# A minibinder against a NadR/Ttd14 AAA domain

A helix-borne tryptophan, flanked in sequence by a phenylalanine, marked the binding site on the target, a NadR/Ttd14 AAA domain-containing protein from Schleiferiaceae. All structures and binding outcomes here were computer predictions, not measurements.

Target sequence: MKIAVVGPESTGKSVLCKKLALYYNGLWVPEFARYFLLTQSNSYTYADLEKIAVGQLFWERLYESCNKNTWLFYDTTLLTIKIWSEWKYGKTAKLIENNYCSPKYDLILLSDIDLPWTYDPQRENPHDRKELFDFHIETLKNCNYSFEIVSGFGQERLVNALKILENLKSPNIY

Starting 66-residue binder: MSVYDEVLASLPKMLKAALKEEPDDPKERKLIKKYFKKLVKLFEKYSSNPELYEKVFKKAEKIVKS

A model of the two together, with the target as the first chain:
């Protein structure tokens, strides 16, 4: 099973991916951008997004080759990079544009914006979060992805994600 | 030594470090930063040398399957 988790920042995507991977004895596929940012001085440019996308594809392939017949939880996708590129720069590099609708995912989990906005003052407009969330939905629909919205706070979010995934679950369990 | 040769020589340590969930140790964080700098340099040359990218990927694949 290949499950991707997408959504705006501060919606708990990484925590959810790690907890799901532990529950299903699967693999958490980290966002390559976190490693890219370790190599930079707290900034990156439009041109850096293509490097991040190449790295994300490398990372995804590597984790997909590790253990066949296991659950993979992707902490981002090229769709996320596409959304970031359009949101910040109003344009998207050809490599990302050609690859952001990959059909390999069995389900996309979209993290809801029901978590408190107020603990991130660097985002001074809560409407940006709503607009970004709506842009995720539009982009997911443009790619014809099957997706489910995951809501709730703390442990409740994990419980709700598990309910969705158990309904999807094949009887062929390894 | 070229960027390619540096990446290939460092690859086992890079992958072992990256497969840890979150490095709490400052020494480990510095090590991961050093190794991923080399990997990023490879990706900067992706469009001009896709065979190099595939060669590095095949090596990485063997390491994680071992």
């Amino acid at each position: 099973m290949k499950i991707a988790v997408v959504g705006p920042e501060s919606t708990g995507k990484s925590v959810l991916c790690k907890k799901l991977a532990l529950y299903y004895n699967g693999l958490w596929v980290p966002e390559f951008a976190r490693y890219f940012l370790l190599t930079q001085s707290n900034s990156y440019t439009y041109a850096d997004l293509e490097k991040i996308a190449v790295g994300q594809l490398f990372w995804e392939r590597l984790y997909e080759s590790c253990n066949k017949n296991t659950w993979l939880f992707y902490d981002t996708t090229l769709l996320t990079i596409k959304i970031w590129s359009e949101w910040k720069y109003g344009k998207t590099a050809k490599l990302i544009e050609n690859n952001y609708c990959s059909p390999k995912y069995d389900l996309i989990l979209l993290s809801d914006i029901d978590l408190p906005w107020t603990y991130d003052p660097q985002r001074e407009n809560p409407h940006d979060r709503k607009e970004l969330f709506d842009f995720h939905i539009e982009t997911l629909k443009n790619c014809n992805y099957s997706f489910e919205i995951v809501s709730g706070f703390g442990q409740e979010r994990l419980v709700n994600a598990l309910k969705i995934l158990e309904n999807l679950k094949s009887p062929n369990i390894y | 030594m070229s960027v390619y040769d540096e990446v290939l020589a460092s690859l086992p340590k890079m992958l072992k470090a990256a497969l840890k969930e979150e490095p709490d140790d400052p020494k480990e964080r510095k090590l991961i930063k050093k190794y991923f700098k080399k990997l990023v340099k490879l990706f900067e040359k992706y469009s001009s040398n896709p065979e190099l990218y595939e060669k590095v990927f095949k090596k990485a694949e063997k390491i994680v399957k071992s």

Below, binder residues are identified by position, and labels such as W59, the tryptophan in question, always denote the target. Each trial was built on the current lead and compared with it.

## The helix face around W59 and L62

Trial 1 changed A to V at position 60, where alanine in the binder's third helix touched L62. With this substitution, the predicted complex was about as tight as before, so the starting design stayed. Valine also reached F58, to no evident benefit.

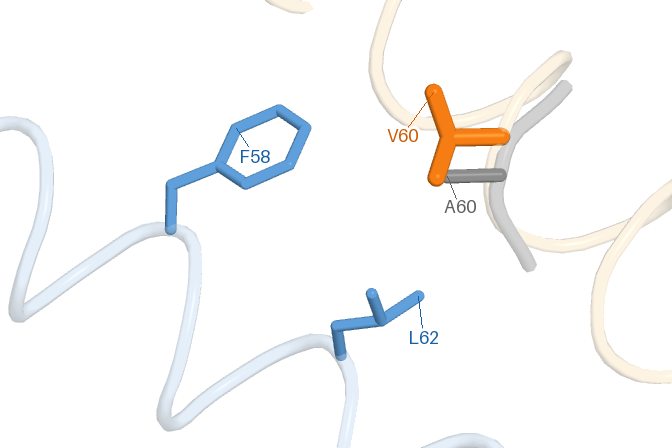
A to V at position 60 beside F58 and L62, with the old side chain gray, the new one orange and target residues blue. Dashes in these pictures mark polar contacts in a single prediction; the text counts only contacts that most of the models share.

Trial 2 changed L to M at position 15, in the first helix, where leucine lay against W59 and L62. The variant ranked higher as a predicted binder and became the current lead. Methionine kept both contacts and added Y63, including a backbone hydrogen bond. Its longer, flexible side chain probably fitted this aromatic patch better.

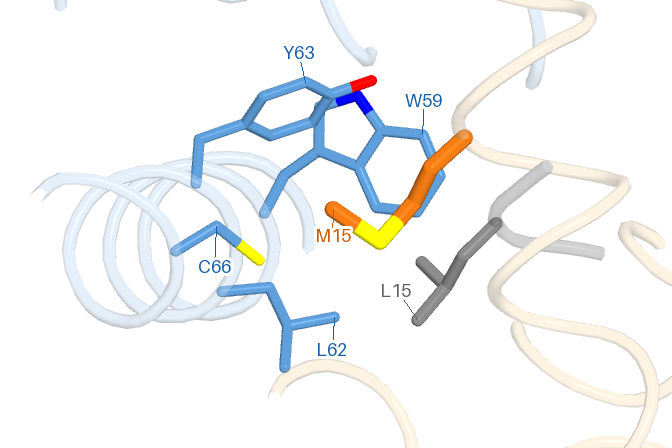
L to M at position 15 near W59, L62 and Y63, with the old binder laid onto the new pose.

## The aromatic patches at Y35 and F58

Trial 3 made the substitutions A to E at position 18, F to E at 36, Y to E at 53 and E to K at 61. The original residues touched, respectively, P30 and Y35; F32, Y35 and W59; V54 and F58; and S65. The result was far weaker predicted binding. No reliable pose emerged, plausibly because charges had replaced residues facing nonpolar surface.

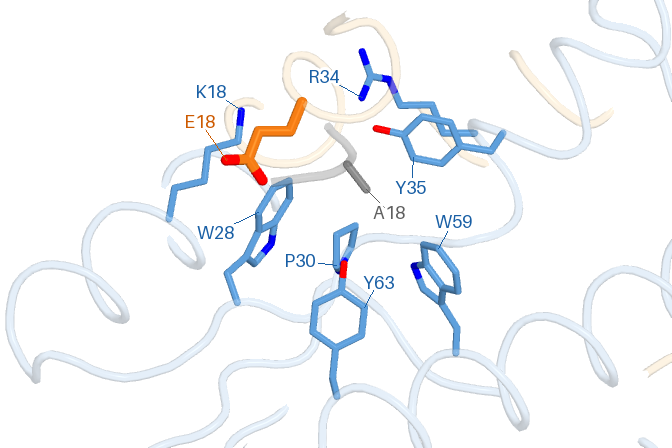
A to E at position 18 near P30, Y35 and W59, with the variant laid onto the earlier design's pose.

Trial 4 changed Y to E at position 4, F to I at 43, F to M at 57 and V to A at 64. Position 4 lacked steady contacts, while 43 met F32, V54, G55 and F58, 57 met F58, R61 and L62, and 64 met L62 and C66. When these were introduced, the modelled complex was tighter, and all were carried forward. Positions 43 and 57 kept their partners, while alanine only grazed the target. Less bulky residues may have settled better around F58, though no single substitution could be credited.

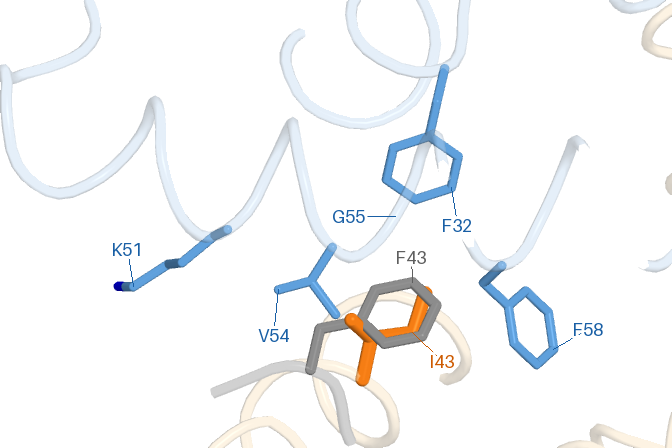
F to I at position 43 among F32, V54, G55 and F58.

Trial 5 changed M to L at position 15, I to F at 43, Y to F at 53 and E to R at 61. The outgoing residues contacted the W59 patch, the F58 patch, V54 and, through a salt bridge, R61. This variant was expected to rank far below the current lead. Its placement was uncertain, but undoing earlier substitutions and setting arginine against arginine were both plausible causes.

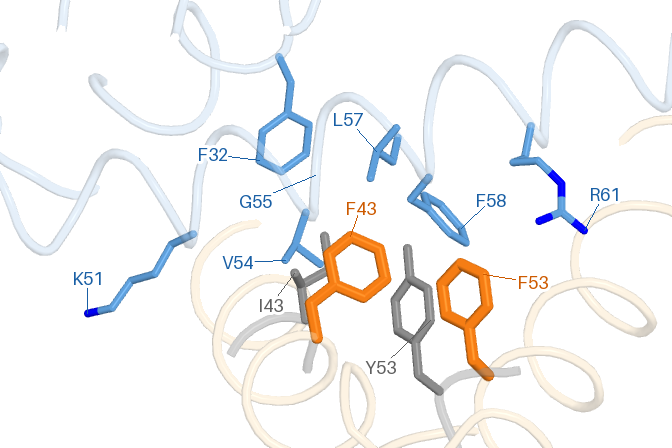
I to F at position 43 and Y to F at 53, near F32, V54 and F58.

Trial 6 changed I to M at position 43, where isoleucine touched F32, V54, G55 and F58. Predicted binding was essentially unaltered, and isoleucine stayed. Methionine kept all but F32, suggesting that either aliphatic side chain could serve.

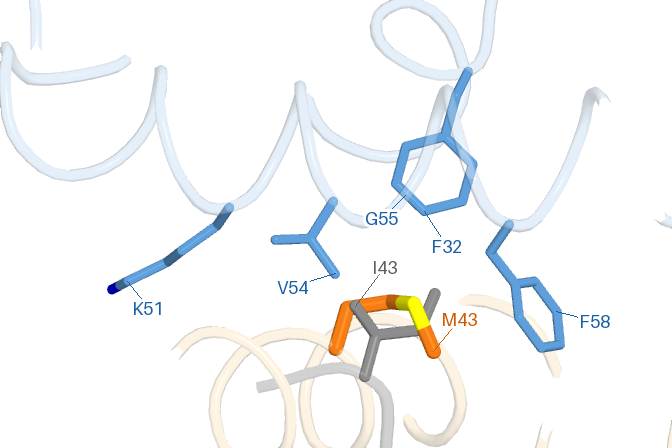
I to M at position 43 near F32, V54, G55 and F58.

Trial 7 changed L to I at position 39, I to K at 43, M to A at 57 and E to D at 61. The first three original residues all lay against F58, and the glutamate paired with R61. The computed complex was far weaker and had no dependable pose. Burying a lysine while trimming nearby packing may have disrupted the patch.

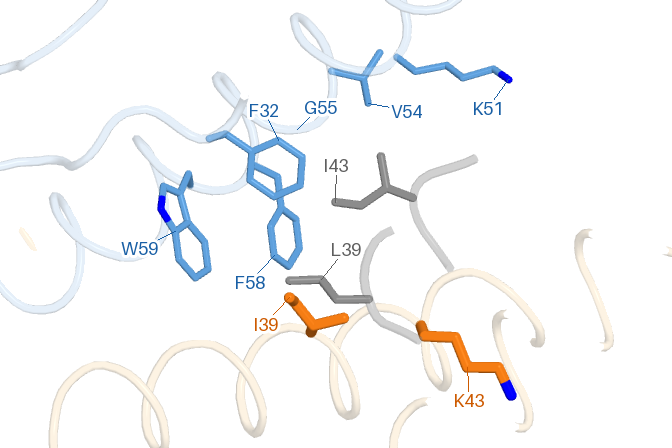
I to K at position 43 and L to I at 39 near F32, F58 and W59, with the variant laid onto the earlier design's pose.

## The charged rim at K51 and R61

Trial 8 changed K to D at position 20, V to Y at 40, E to Y at 44 and K to S at 65. The old residues respectively grazed K18, touched F32 and F36, formed a salt bridge with K51, and touched S65. The variant ranked below the current lead in predicted binding. It adopted a different pose, in which none of the new residues held steady contact. Bulky tyrosines and the lost charge pair may have displaced it.

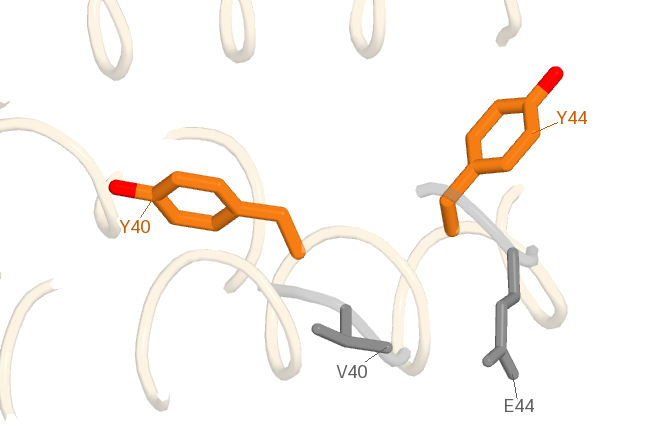
V to Y at position 40 and E to Y at 44, with the old binder laid onto the new pose and no target residue close enough to draw.

Trial 9 changed only E to R at position 61, where glutamate paired with R61 and touched S65. This produced far weaker predicted binding. Arginine kept S65 but lost the salt bridge, and the distant backbone hydrogen bond from position 18 to Y35 also disappeared. A positive charge beside R61 probably unsettled the wider interface.

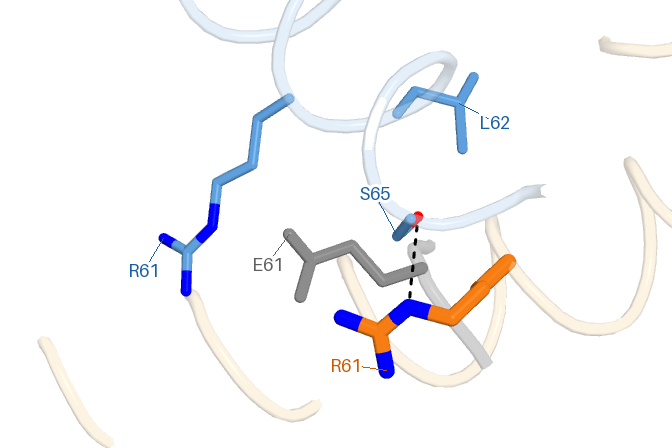
E to R at position 61 beside R61, L62 and S65.

## The surface from W28 to Y63

Trial 10 changed A to P at position 18, K to R at 33, F to Y at 36 and Y to R at 53. Alanine had touched P30, Y35 and W59, lysine had brushed L38, phenylalanine had met Y35 and W59, and tyrosine had met V54. With these in place, the modelled complex was far weaker. It could not be placed reliably; proline may have distorted the first helix where its backbone bonded to Y35.

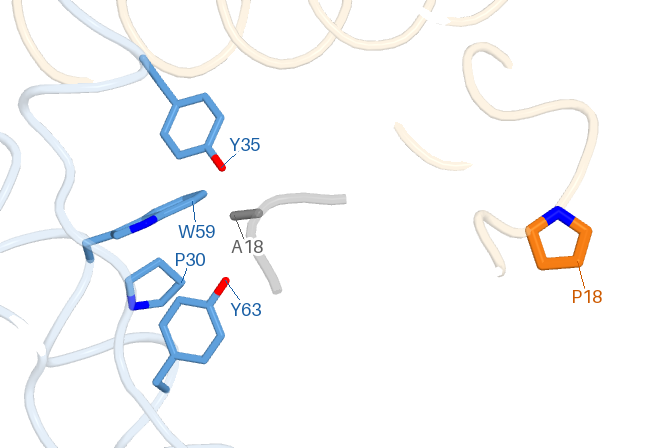
A to P at position 18 near P30, Y35 and W59, with the variant laid onto the earlier design's pose.

Trial 11 changed M to D at position 15, which contacted W59, L62 and Y63, and E to Q at 44, the partner of K51. The variant was predicted to rank far below the current lead. No trustworthy pose was found. Aspartate would pay a high cost to shed water in that nonpolar patch, and glutamine could not preserve the salt bridge.

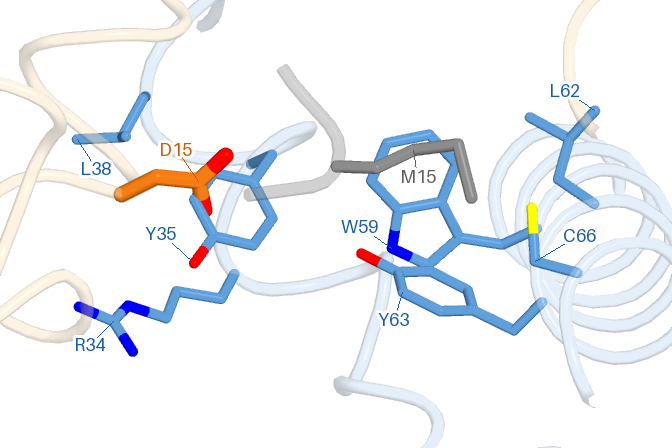
M to D at position 15 near W59, L62 and Y63, with the variant laid onto the earlier design's pose.

Trial 12 changed M to L at position 15 and M to F at 57, where the methionines touched W59, L62 and Y63, and F58, R61 and L62, respectively. These returns to the starting residues gave far weaker computed binding. Phenylalanine kept the same partners, but leucine held only W59, and position 18 lost Y35. The first helix appeared less well seated, consistent with trial 2.

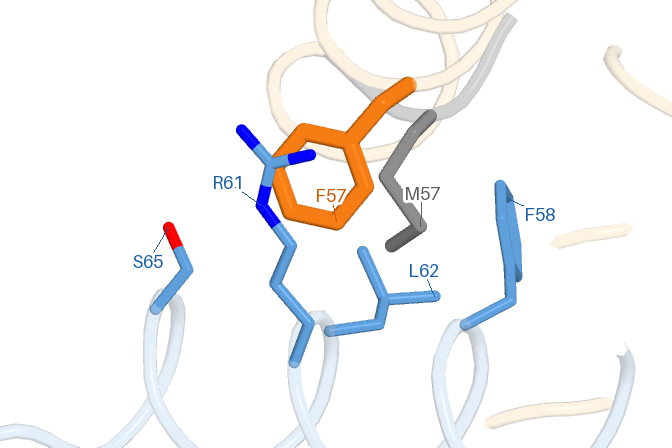
M to F at position 57 beside F58, R61 and L62.

Trial 13 changed L to V at position 19, which touched W28, P30 and Y63, and E to K at 61, the partner of R61. The predicted complex was weaker. Valine retained only W28, and lysine placed a like charge near R61. Repulsion was a likely contributor, given trial 9.

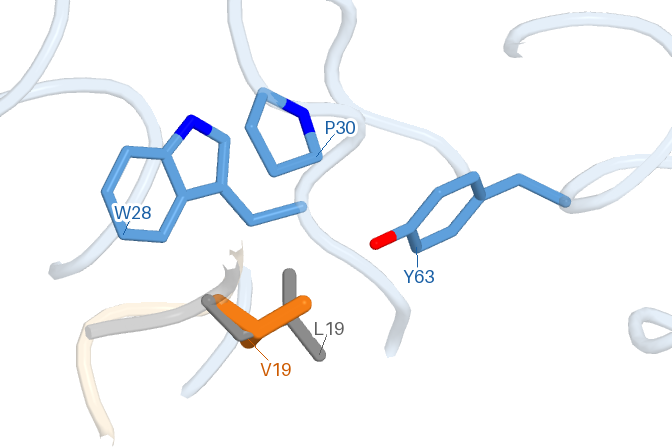
L to V at position 19 near W28, P30 and Y63.

## The edges near S65 and V54

Trial 14 changed V to G at position 56, which had no steady contact, and K to S at 65, which touched S65. The variant ranked higher as a predicted binder and became the current lead. Glycine made no steady contact and serine only brushed S65, so the contacts did not explain the gain.

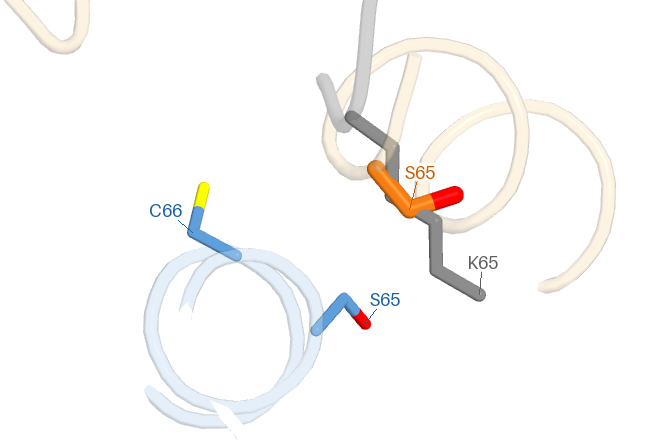
K to S at position 65 near S65 and C66.

Trial 15 changed Y to H at position 53, which lay against V54 and F58, and S to Y at 65, which brushed S65. The outcome was far weaker predicted binding, without a credible pose. The smaller, more polar histidine may have covered the patch poorly, or the new tyrosine may have crowded the edge.

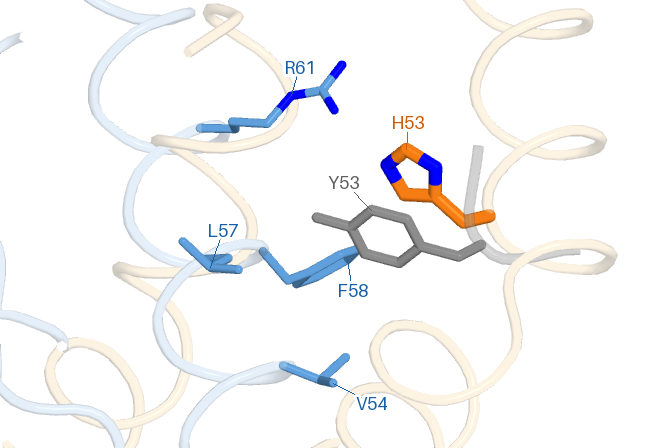
Y to H at position 53 near V54 and F58, with the variant laid onto the earlier design's pose.

Trial 16 changed L to S at position 19, which contacted L27, W28, P30 and Y63, and S to V at 47, which touched V54. When both were introduced, the modelled complex was tighter, and the variant became the current lead. Serine only grazed W28, whereas valine reached E50, K51 and V54. The added packing may have outweighed the loss, although neither substitution was tested alone.

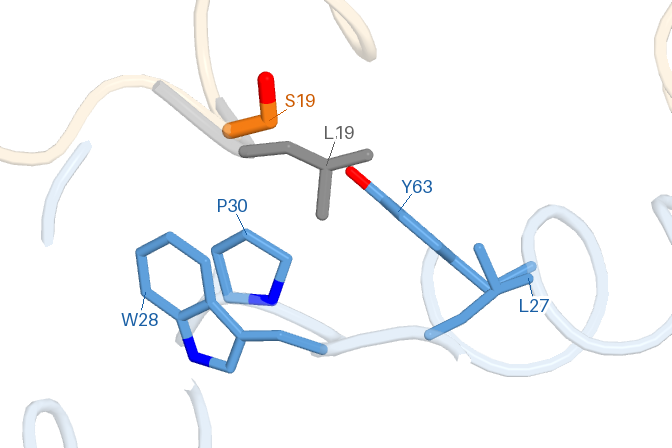
L to S at position 19 near L27, W28, P30 and Y63.

## The first helix beside P30 and Y35

Trial 17 changed L to A at position 11, which touched F58 and L62, and A to Y at 18, which touched P30, Y35 and W59. The variant was expected to rank far below the current lead. Both new residues made only glancing contact, and the backbone hydrogen bond to Y35 was lost. Alanine was probably too short for its site and tyrosine too large.

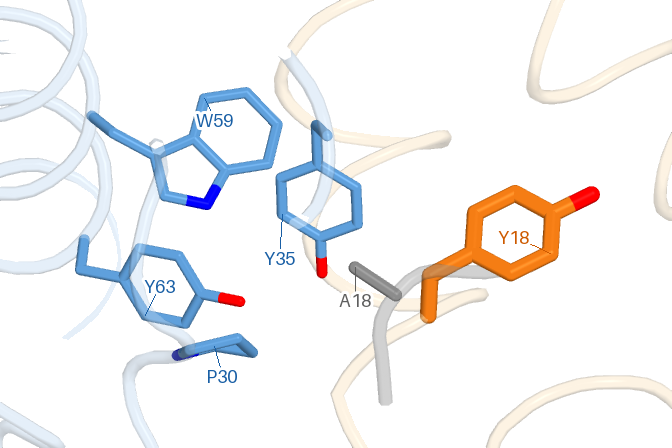
A to Y at position 18 near P30, Y35 and W59.

## What the predictions favored

The best design came from trial 16 and carried the substitutions of trials 2, 4, 14 and 16. Its predicted binding was far better than the start's, with a confidently modelled interface.

Final sequence: MSVEDEVLASLPKMMKAASKEEPDDPKERKLIKKYFKKLVKLIEKYVSNPELYEKGMKKAEKIASS

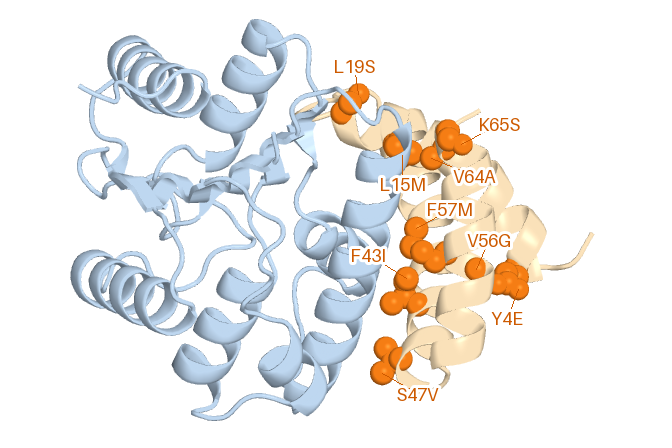
The final complex, with the target pale blue, the binder pale orange and side chains that differ from the start as orange spheres.

The predictions favored nonpolar coverage of Y35, V54, F58, W59 and L62. Methionine at position 15 had direct support, and isoleucine or methionine served at 43. Evidence from combined substitutions pointed to leucine at 11, a small alanine at 18, phenylalanine at 36, valine at 47, tyrosine at 53 and methionine at 57. At the rim, the predictions favored glutamate at 61 opposite R61 and, less certainly, at 44 opposite K51. They disfavored a positive charge at 61 and, on evidence from combinations, charges in the nonpolar patches and proline or a bulky residue at 18.